# A nanobody against the mixed surface of a TetR regulator

How do you cover a surface where greasy side chains sit next to charged ones? Burying hydrocarbon is usually favorable, but a carboxylate taken out of water needs a polar partner. This largely helical site, on a TetR-family regulatory protein from Pseudovibrio, poses both problems at once.

Here is the target: MTKKRLAPEDWFIAGFEALAKSGPAGLKVEPIARDLQTTKGSFYWHFKDLSHFKKALLERWRVLATEDVIASVQEVGTGGDRLVALTQKATTATGDLASLKIETTIREWARHDELAAETMAQIDAHRIKYVFDALEYEGPDKQTRAQLIYAAHLGLKLLRVSAGIKGRAERHMLLNLLKIGEDNVHLQDK

And here is the starting nanobody: QVQLVESGGGLVQAGDSLTLSCAASGRTSSIRTMGWFRQHPGKEREFVASIFWLLGLTYYADSVKGRFTISRDDVKNMVYLQMNSLKPEDTAVYYCAARNVPSKSPEAEDWDYWGQGTQVTVSS

This is the structural model for those sequences.
């Protein structure tokens, strides 16, 4: 089979697949090495031990879940346009369900693991800040509105799985309702 | 047994866009990674883009980054390559490929399943 030298990213992808399949109990060196069709020696070339790998895996998730997504939409436009693009991306089939499965698993893991809990706290704080910065509303309750937008986003992702709700109309309605207050700046409509 | 069938190739002008499709059938549960390779006349196949099937993470060759987008529809078992800002040097036979391993590789020999290929020709 493959004889190519694996990179850390290959191990992270296999780790996320193990998390999605079996939860944190699936994070074991030999089963992951077998899934990659490689050896435990290849693992230790990149990672000191399993604890080091788990920490690196959670950090990779934090980057994927925040910085990579944010970077991909910043090229679309400014403020409100970026938020609309983010919500539109969240309604596509591309990768969304797998990302939800992994994140849900990490949130459950966080109930019993301090590092996973800190990772999700950092992700949540980062995402709320992104929404805050993208919101073209400047009233005194801007933070509360950003938190509501983020909370609705999380809920709509879950409802996509359980109820088939795409969430596009719901996100647009929420953004419009929250912009009605003090914000008289020309808003995106269409 | 996994079967891959490409479609959407053709002749276009420089600067145009084109979307390639790849339908996967058979034992698709064994697929862990999908991707696109291309083969210029008289050259070896070269990596274009890949997507991890479960996670949807994507990777691109430097020559197409920013212009091409790989995506998938896991309900339909479809993978797409949206090619924008096409150049004459993008002229090639484009192959859909799949791996049983959740690992990217720029090497064609590491890929387990291949489609028949579809011709893309970009004229000046």
């Amino acid at each position: 089979m493959t004889k190519k030298r694996l990179a850390p990213e290959d191990w992270f992808i296999a780790g996320f697949e193990a998390l999605a399949k079996s939860g944190p109990a699936g994070l074991k060196v030999e089963p992951i090495a077998r899934d990659l069709q490689t050896t435990k020696g290849s693992f230790y070339w990149h990672f000191k031990d399993l604890s080091h790998f788990k920490k690196a895996l959670l950090e990779r998730w934090r980057v994927l879940a925040t910085e990579d997504v944010i970077a991909s939409v910043q090229e679309v436009g400014t403020g409100g346009d970026r938020l609309v693009a983010l919500t539109q991306k969240a309604t596509t089939a591309t990768g969304d369900l797998a990302s939800l499965k992994i994140e849900t698993t990490i949130r459950e893991w966080a109930r019993h693991d301090e590092l996973a809990a800190e990772t999700m706290a950092q992700i949540d704080a980062h995402r709320i800040k992104y929404v805050f910065d993208a919101l073209e509303y400047e009233g005194p309750d801007k933070q509360t509105r950003a938190q509501l937008i983020y909370a609705a986003h999380l809920g709509l992702k879950l409802l996509r799985v359980s109820a088939g709700i795409k969430g596009r109309a719901e996100r647009h309605m929420l953004l419009n309702l929250l912009k009605i207050g003090e914000d008289n700046v020309h808003l995106q409509d269409k | 047994q996994v079967q891959l069938v490409e479609s959407g190739g053709g002749l276009v002008q420089a600067g145009d866009s084109l979307t390639l499709s790849c339908a996967a059938s058979g034992r698709t549960s064994s697929i862990r990674t999908m991707g696109w390779f291309r083969q210029h006349p008289g050259k070896e196949r070269e990596f274009v883009a890949s997507i991890f099937w479960l996670l949807g993470l994507t990777y691109y060759a430097d020559s197409v980054k920013g212009r091409f987008t790989i995506s998938r529809d896991d309900v339909k078992n479809m993978v797409y390559l949206q090619m924008n800002s096409l150049k004459p040097e993008d002229t090639a036979v484009y192959y859909c490929a799949a791996r049983n391993v959740p690992s990217k590789s720029p090497e064609a020999e590491d890929w387990d399943y291949w489609g028949q290929g579809t011709q893309v020709t970009v004229s000046s």

All structures and binding effects here are computed, and none has been checked by experiment. Numbering runs sequentially along each chain, without an antibody scheme.

At the start, Arg32 in the binder's CDR1 loop pairs with target Glu17 and Asp35. CDR2 covers target Ile13, Phe16 and Ile102, while CDR3 reaches target Lys4, Asp10 and Leu36. We compare each variant with the best design so far, the reference.

## CDR3 and its neighboring loops

We begin with Phe52Ser and Ser103Arg, which together are predicted to destabilize the complex. In the reference, Phe52 rests on target Ile13 and Ser103 hydrogen-bonds to target Asp10. The variant cannot be placed reliably, so we can only suspect the lost ring or the bulky arginine.

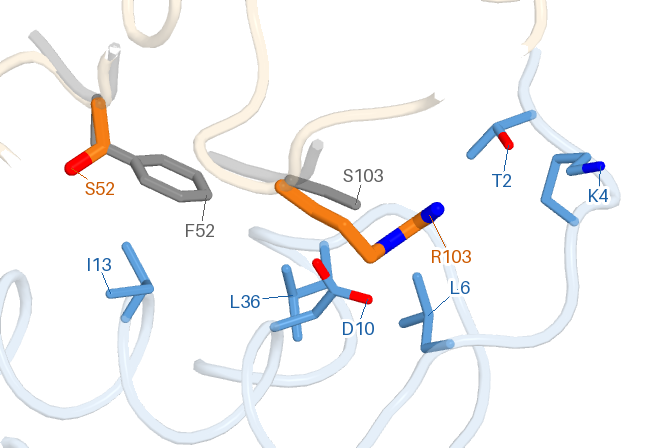
Phe52Ser and Ser103Arg laid onto the earlier pose near target Asp10 and Ile13, with old side chains gray, new ones orange and target residues blue. These views use one predicted model apiece and draw its polar contacts as dashes; some don't hold up in repeat predictions, and the text doesn't count them.

Asp112Asn leaves predicted stability about the same. Neither side chain keeps hold of the target, and although binder Asp74 gains a hydrogen bond to target Thr94, the reference stands.

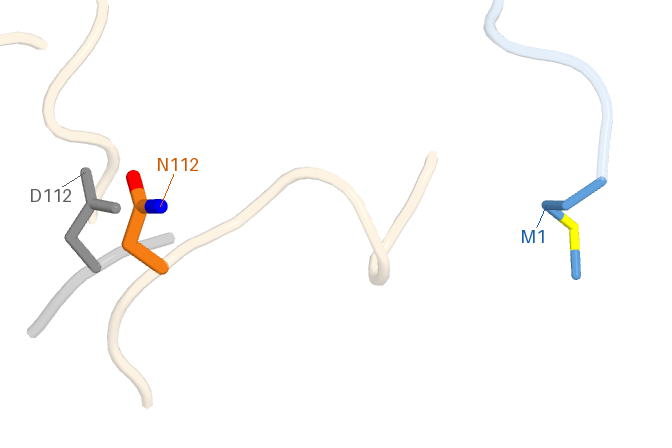
Asp112Asn with target Met1.

Next, Val101Leu with Lys104His is predicted to destabilize the complex. Val101 lies against target Leu36 and Gln37, while Lys104 only grazes target Asp10. The new arrangement is too uncertain to tell us why.

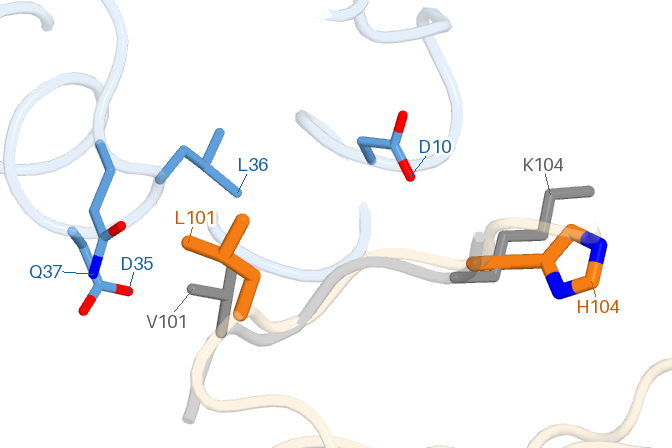
Val101Leu and Lys104His with target Asp10, Leu36 and Gln37.

For Leu57Phe with Lys104Tyr, the prediction is also destabilization. Both original residues make marginal contact, Leu57 with target Ile13 and Leu64. With no dependable pose for the two rings, contacts offer no explanation.

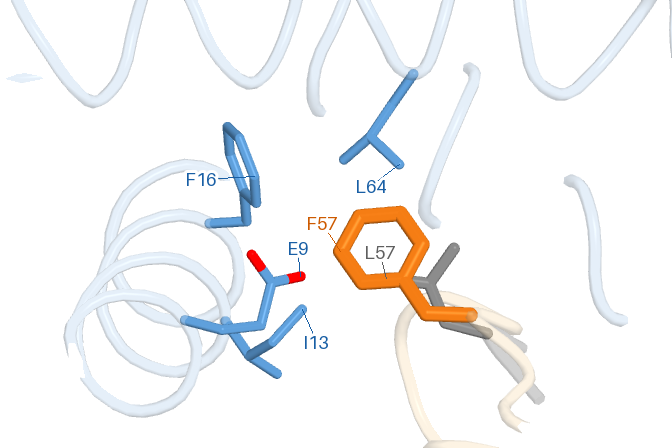
Leu57Phe with target Ile13, Phe16 and Leu64.

Combining Arg32Gln and Gly56Glu is predicted to destabilize the complex, and the pose becomes uncertain. Glutamine cannot reproduce the salt bridges to target Glu17 and Asp35, and glutamate adds bulk and charge where glycine skims target Gly95. Either could be responsible.

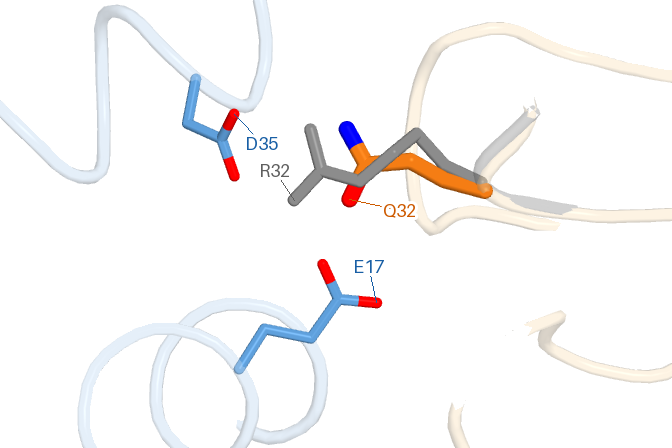
Arg32Gln laid onto the earlier pose, with target Glu17 and Asp35.

## CDR2, CDR3 and the target's first helix

Now take Leu54Arg with Leu57Phe, a pair predicted to stabilize the complex. Arg54 leans on target Glu17 as leucine does, but brings a complementary charge. Phe57 turns a glancing contact into packing against target Ile13, Phe16, Leu64 and Ile102, a hydrophobic patch suited to a ring. Binder Leu55 also gains target Ala98, while binder Pro102 loses target Glu17.

Remember that Phe57 fares poorly alongside Lys104Tyr, so we cannot credit the ring alone. Both substitutions enter the reference.

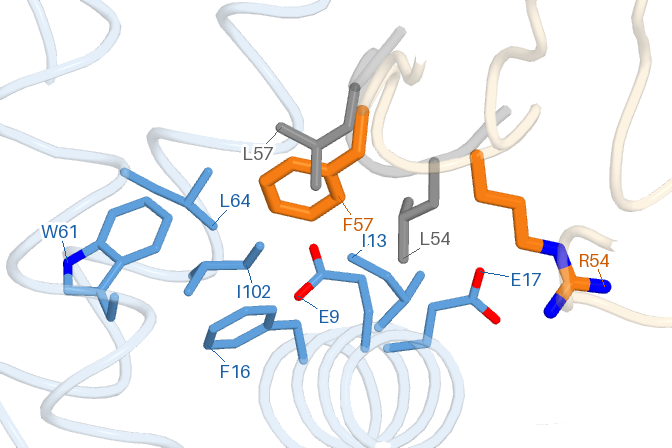
Leu54Arg and Leu57Phe with target Ile13, Phe16, Glu17, Leu64 and Ile102.

Glu109Met is predicted to be roughly neutral. Methionine reaches target Thr2, where glutamate has no lasting partner, but a contact so near the chain's end may be worth little. We keep glutamate.

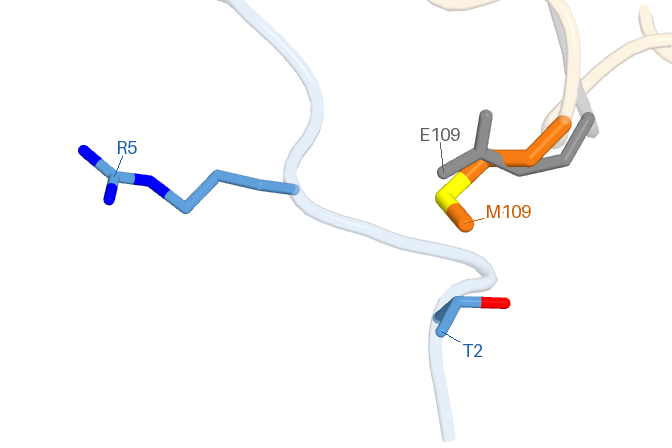
Glu109Met with target Thr2 and Arg5.

Phe52Arg is predicted to destabilize the complex severely, leaving no trustworthy pose. A long, positive side chain plausibly fits badly where the ring meets target Ile13.

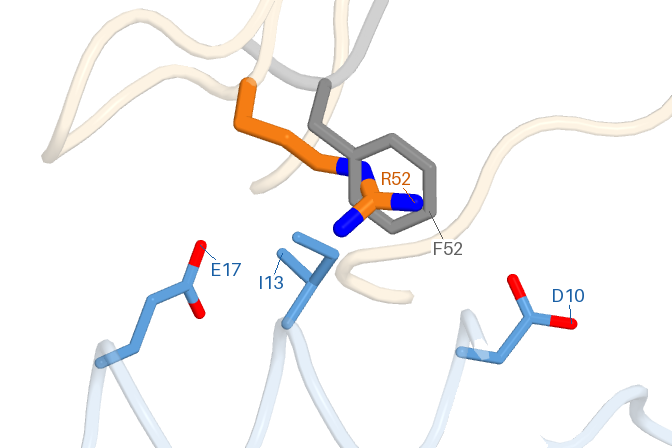
Phe52Arg with target Asp10, Ile13 and Glu17.

What about Phe52Glu with Ser103Gly? This variant is predicted to stabilize the complex and becomes the reference. Glu52 still touches target Ile13, so that contact needs no ring. Gly103 hydrogen-bonds to target Asp10 through its backbone, taking over from serine.

The whole binder also shifts. Its Arg54 now forms salt bridges with target Glu17 and Asp35, its Val101 trades target Leu36 and Gln37 for Leu6, and its Pro102 leaves target Asp35. The new charge pairing may explain the gain, though neither substitution is tested alone.

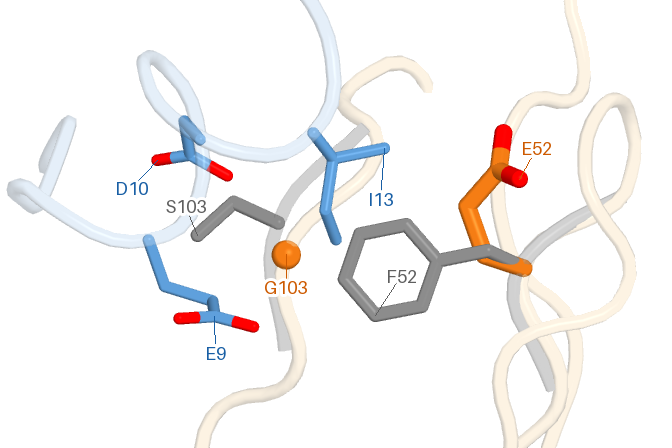
Phe52Glu and Ser103Gly with target Glu9, Asp10 and Ile13, the old binder laid onto the new pose.

## The charged contacts

Arg32Asn with Asp110Trp brings a large predicted destabilization. Asp110 has no steady partner in this reference, whereas Arg32 bridges target Glu17 and Asp35. The variant has no reliable pose. Both removals of Arg32 fare badly, which suggests its charge matters, but each comes with a second substitution.

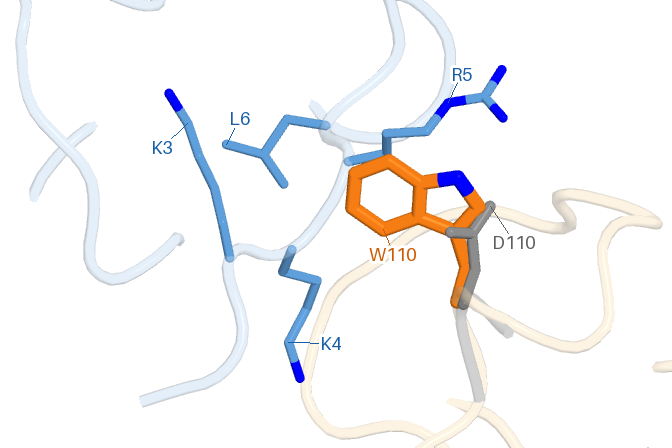
Asp110Trp laid onto the earlier pose, with target Lys3, Lys4, Arg5 and Leu6.

Glu52Phe and Gly103Arg together are predicted to destabilize the complex. The restored ring still meets target Ile13. Arg103 gives up the bond to target Asp10, packs against target Leu6 and Leu36, and hydrogen-bonds to the latter's backbone. But the pose moves: binder Val101 swaps target Leu6 for Gln37, and binder Arg54 loses both salt bridges. Perhaps a small residue at 103 lets those bridges form.

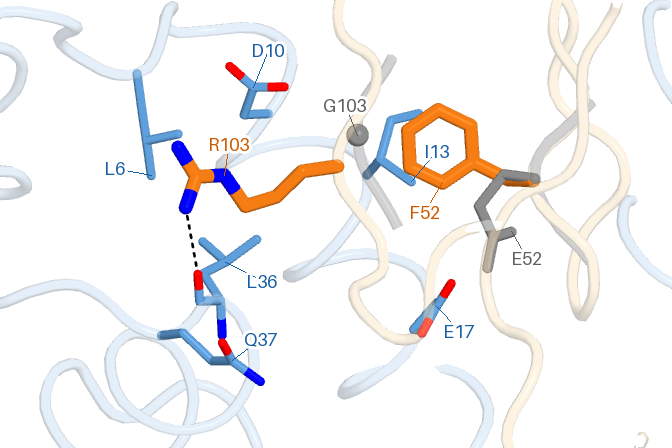
Glu52Phe and Gly103Arg with target Leu6, Asp10, Ile13 and Leu36, the old binder laid onto the new pose.

With Arg99Asp and Asp112Glu, the complex is predicted to be strongly destabilized, and its geometry is unresolved. In the reference, Arg99 brushes target Asp10, and Asp112 now forms a salt bridge with target Lys4. Reversing the charge at 99 could repel the target's acid, while lengthening 112 could disturb its pairing.

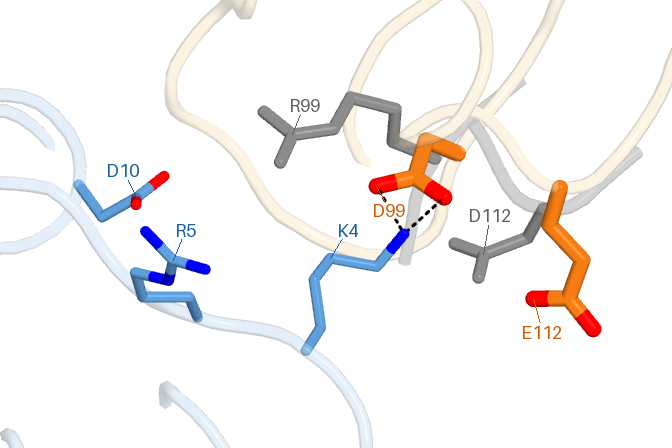
Arg99Asp and Asp112Glu with target Lys4, Arg5 and Asp10.

## The hydrophobic contacts

Leu55Met with Phe57Tyr is predicted to destabilize the complex markedly. Met55 keeps target Glu17, Ala98 and Ile102 but loses Phe16. Tyr57 keeps target Ile13, Phe16 and Leu64 but loses Ile102. Binder Asp110 picks up target Lys4, apparently without compensating. The patch may prefer leucine's branching, a ring without a hydroxyl, or both.

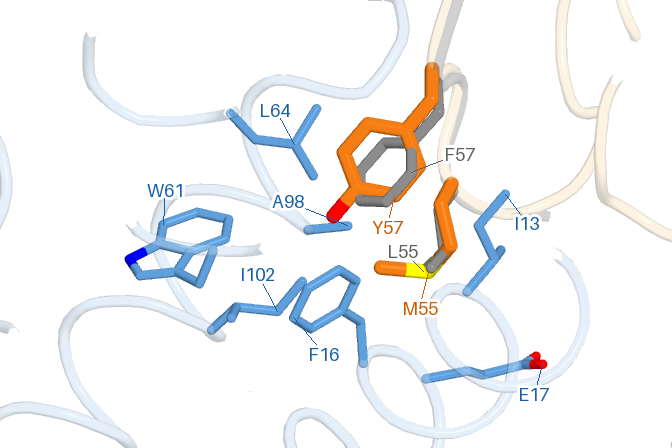
Leu55Met and Phe57Tyr with target Phe16, Leu64, Ala98 and Ile102.

Pro102His, on its own, is predicted to destabilize the complex sharply. Proline nestles among target Asp10, Ile13 and Leu36, and with histidine no clear pose emerges. Proline probably supplies both a compact fit and a stiffened loop.

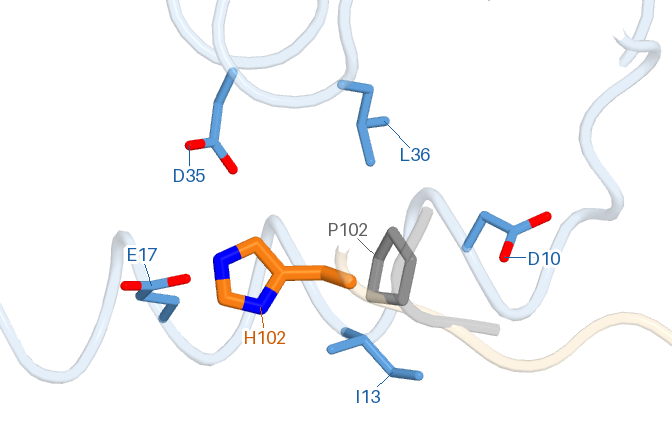
Pro102His with target Asp10, Ile13 and Leu36.

Val101Leu, this time alone, is predicted to stabilize the complex, and we carry it forward. Both side chains touch target Lys4, Leu6 and Asp10, so the partners themselves don't explain the gain, though leucine may fill the space better. Its earlier appearance involves Lys104His and a reference in which position 101 faces different neighbors.

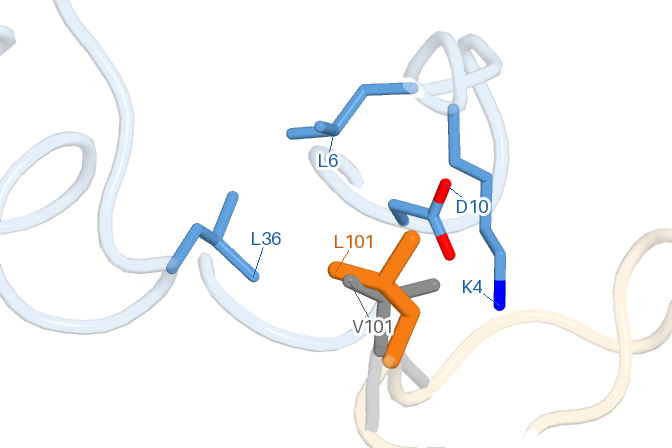
Val101Leu with target Lys4, Leu6, Asp10 and Leu36.

Gly56Ile plus Phe57Met is predicted to destabilize the complex. Ile56 presses on target Thr94 and Gly95, where glycine hardly makes contact. Met57 reaches target Ile13, Phe16 and Leu64, whereas Phe57 in the current reference holds only Ile13. The added contacts don't account for the result; losing glycine's backbone freedom might.

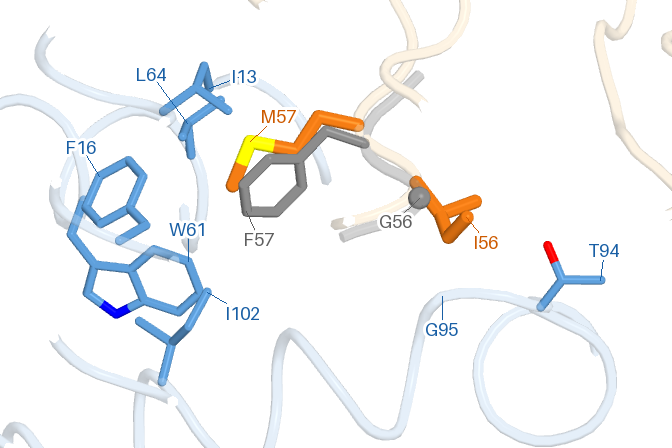
Gly56Ile and Phe57Met with target Ile13, Phe16, Leu64, Thr94 and Gly95.

## Around target Glu17

For Leu55Trp, the prediction is strong destabilization. Leucine sits against target Phe16, Glu17 and Ala98. Tryptophan loses the first, hydrogen-bonds to the second, and adds target Ala20 and Ile102. Meanwhile, binder Arg32 and Arg54 both lose their salt bridges to target Asp35, suggesting that the large ring is accommodated at its neighbors' expense.

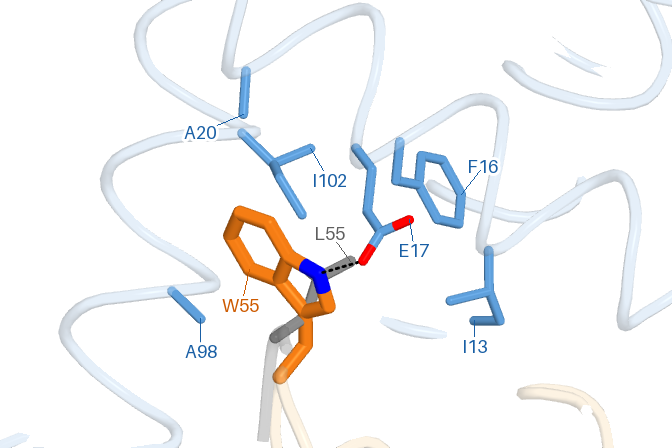
Leu55Trp with target Phe16, Glu17, Ala20, Ala98 and Ile102.

Arg54Ser is predicted to destabilize the complex greatly. Arginine lies along target Glu17 and pairs with both it and Asp35, while serine scarcely reaches Glu17. Binder Phe57 and Tyr59 gain packing on target Leu64 and Glu9 respectively, but this seems a poor trade for arginine's reach and charge.

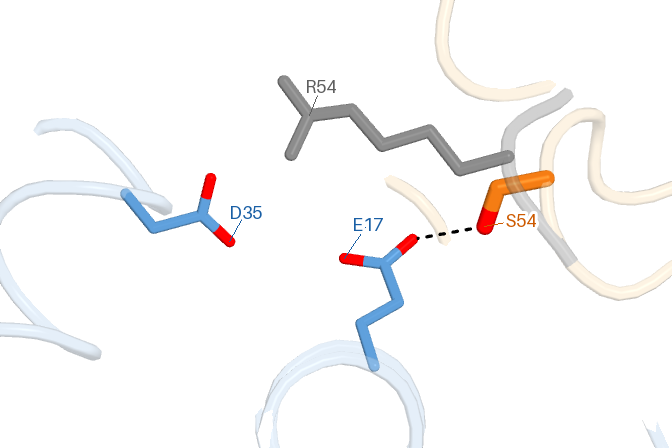
Arg54Ser with target Glu17 and Asp35.

## The whole interface

The best design carries Phe52Glu, Leu54Arg, Leu57Phe, Val101Leu and Ser103Gly. Its complex is predicted to be far more stable than the starting one, with moderate confidence in the modeled interface.

Here is its sequence: QVQLVESGGGLVQAGDSLTLSCAASGRTSSIRTMGWFRQHPGKEREFVASIEWRLGFTYYADSVKGRFTISRDDVKNMVYLQMNSLKPEDTAVYYCAARNLPGKSPEAEDWDYWGQGTQVTVSS

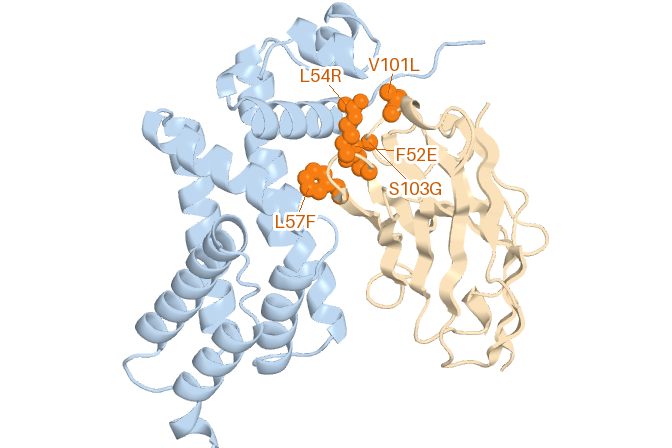
The final complex, with the target pale blue, the binder pale orange and substituted side chains as orange spheres.

So what does this target want? The predictions favor long, positive side chains at binder positions 32 and 54, facing target Glu17 and Asp35, with the cleanest evidence at 54. Beside them, they favor leucine at 55 and phenylalanine at 57 over the target's Ile13 and Phe16 patch, with glycine retained at 56.

In CDR3, they favor leucine at 101 against target Leu6, proline at 102, and glycine at 103 in combination with CDR2's Glu52. Binder Tyr59, Arg99 and Asp112 supply polar partners for target Glu9, Asp10 and Lys4 respectively.

The predictions discourage arginine at 52, serine at 54, tryptophan at 55, histidine at 102 and, less certainly, arginine at 103. On this surface, extra packing appears most useful when it leaves the salt bridges intact.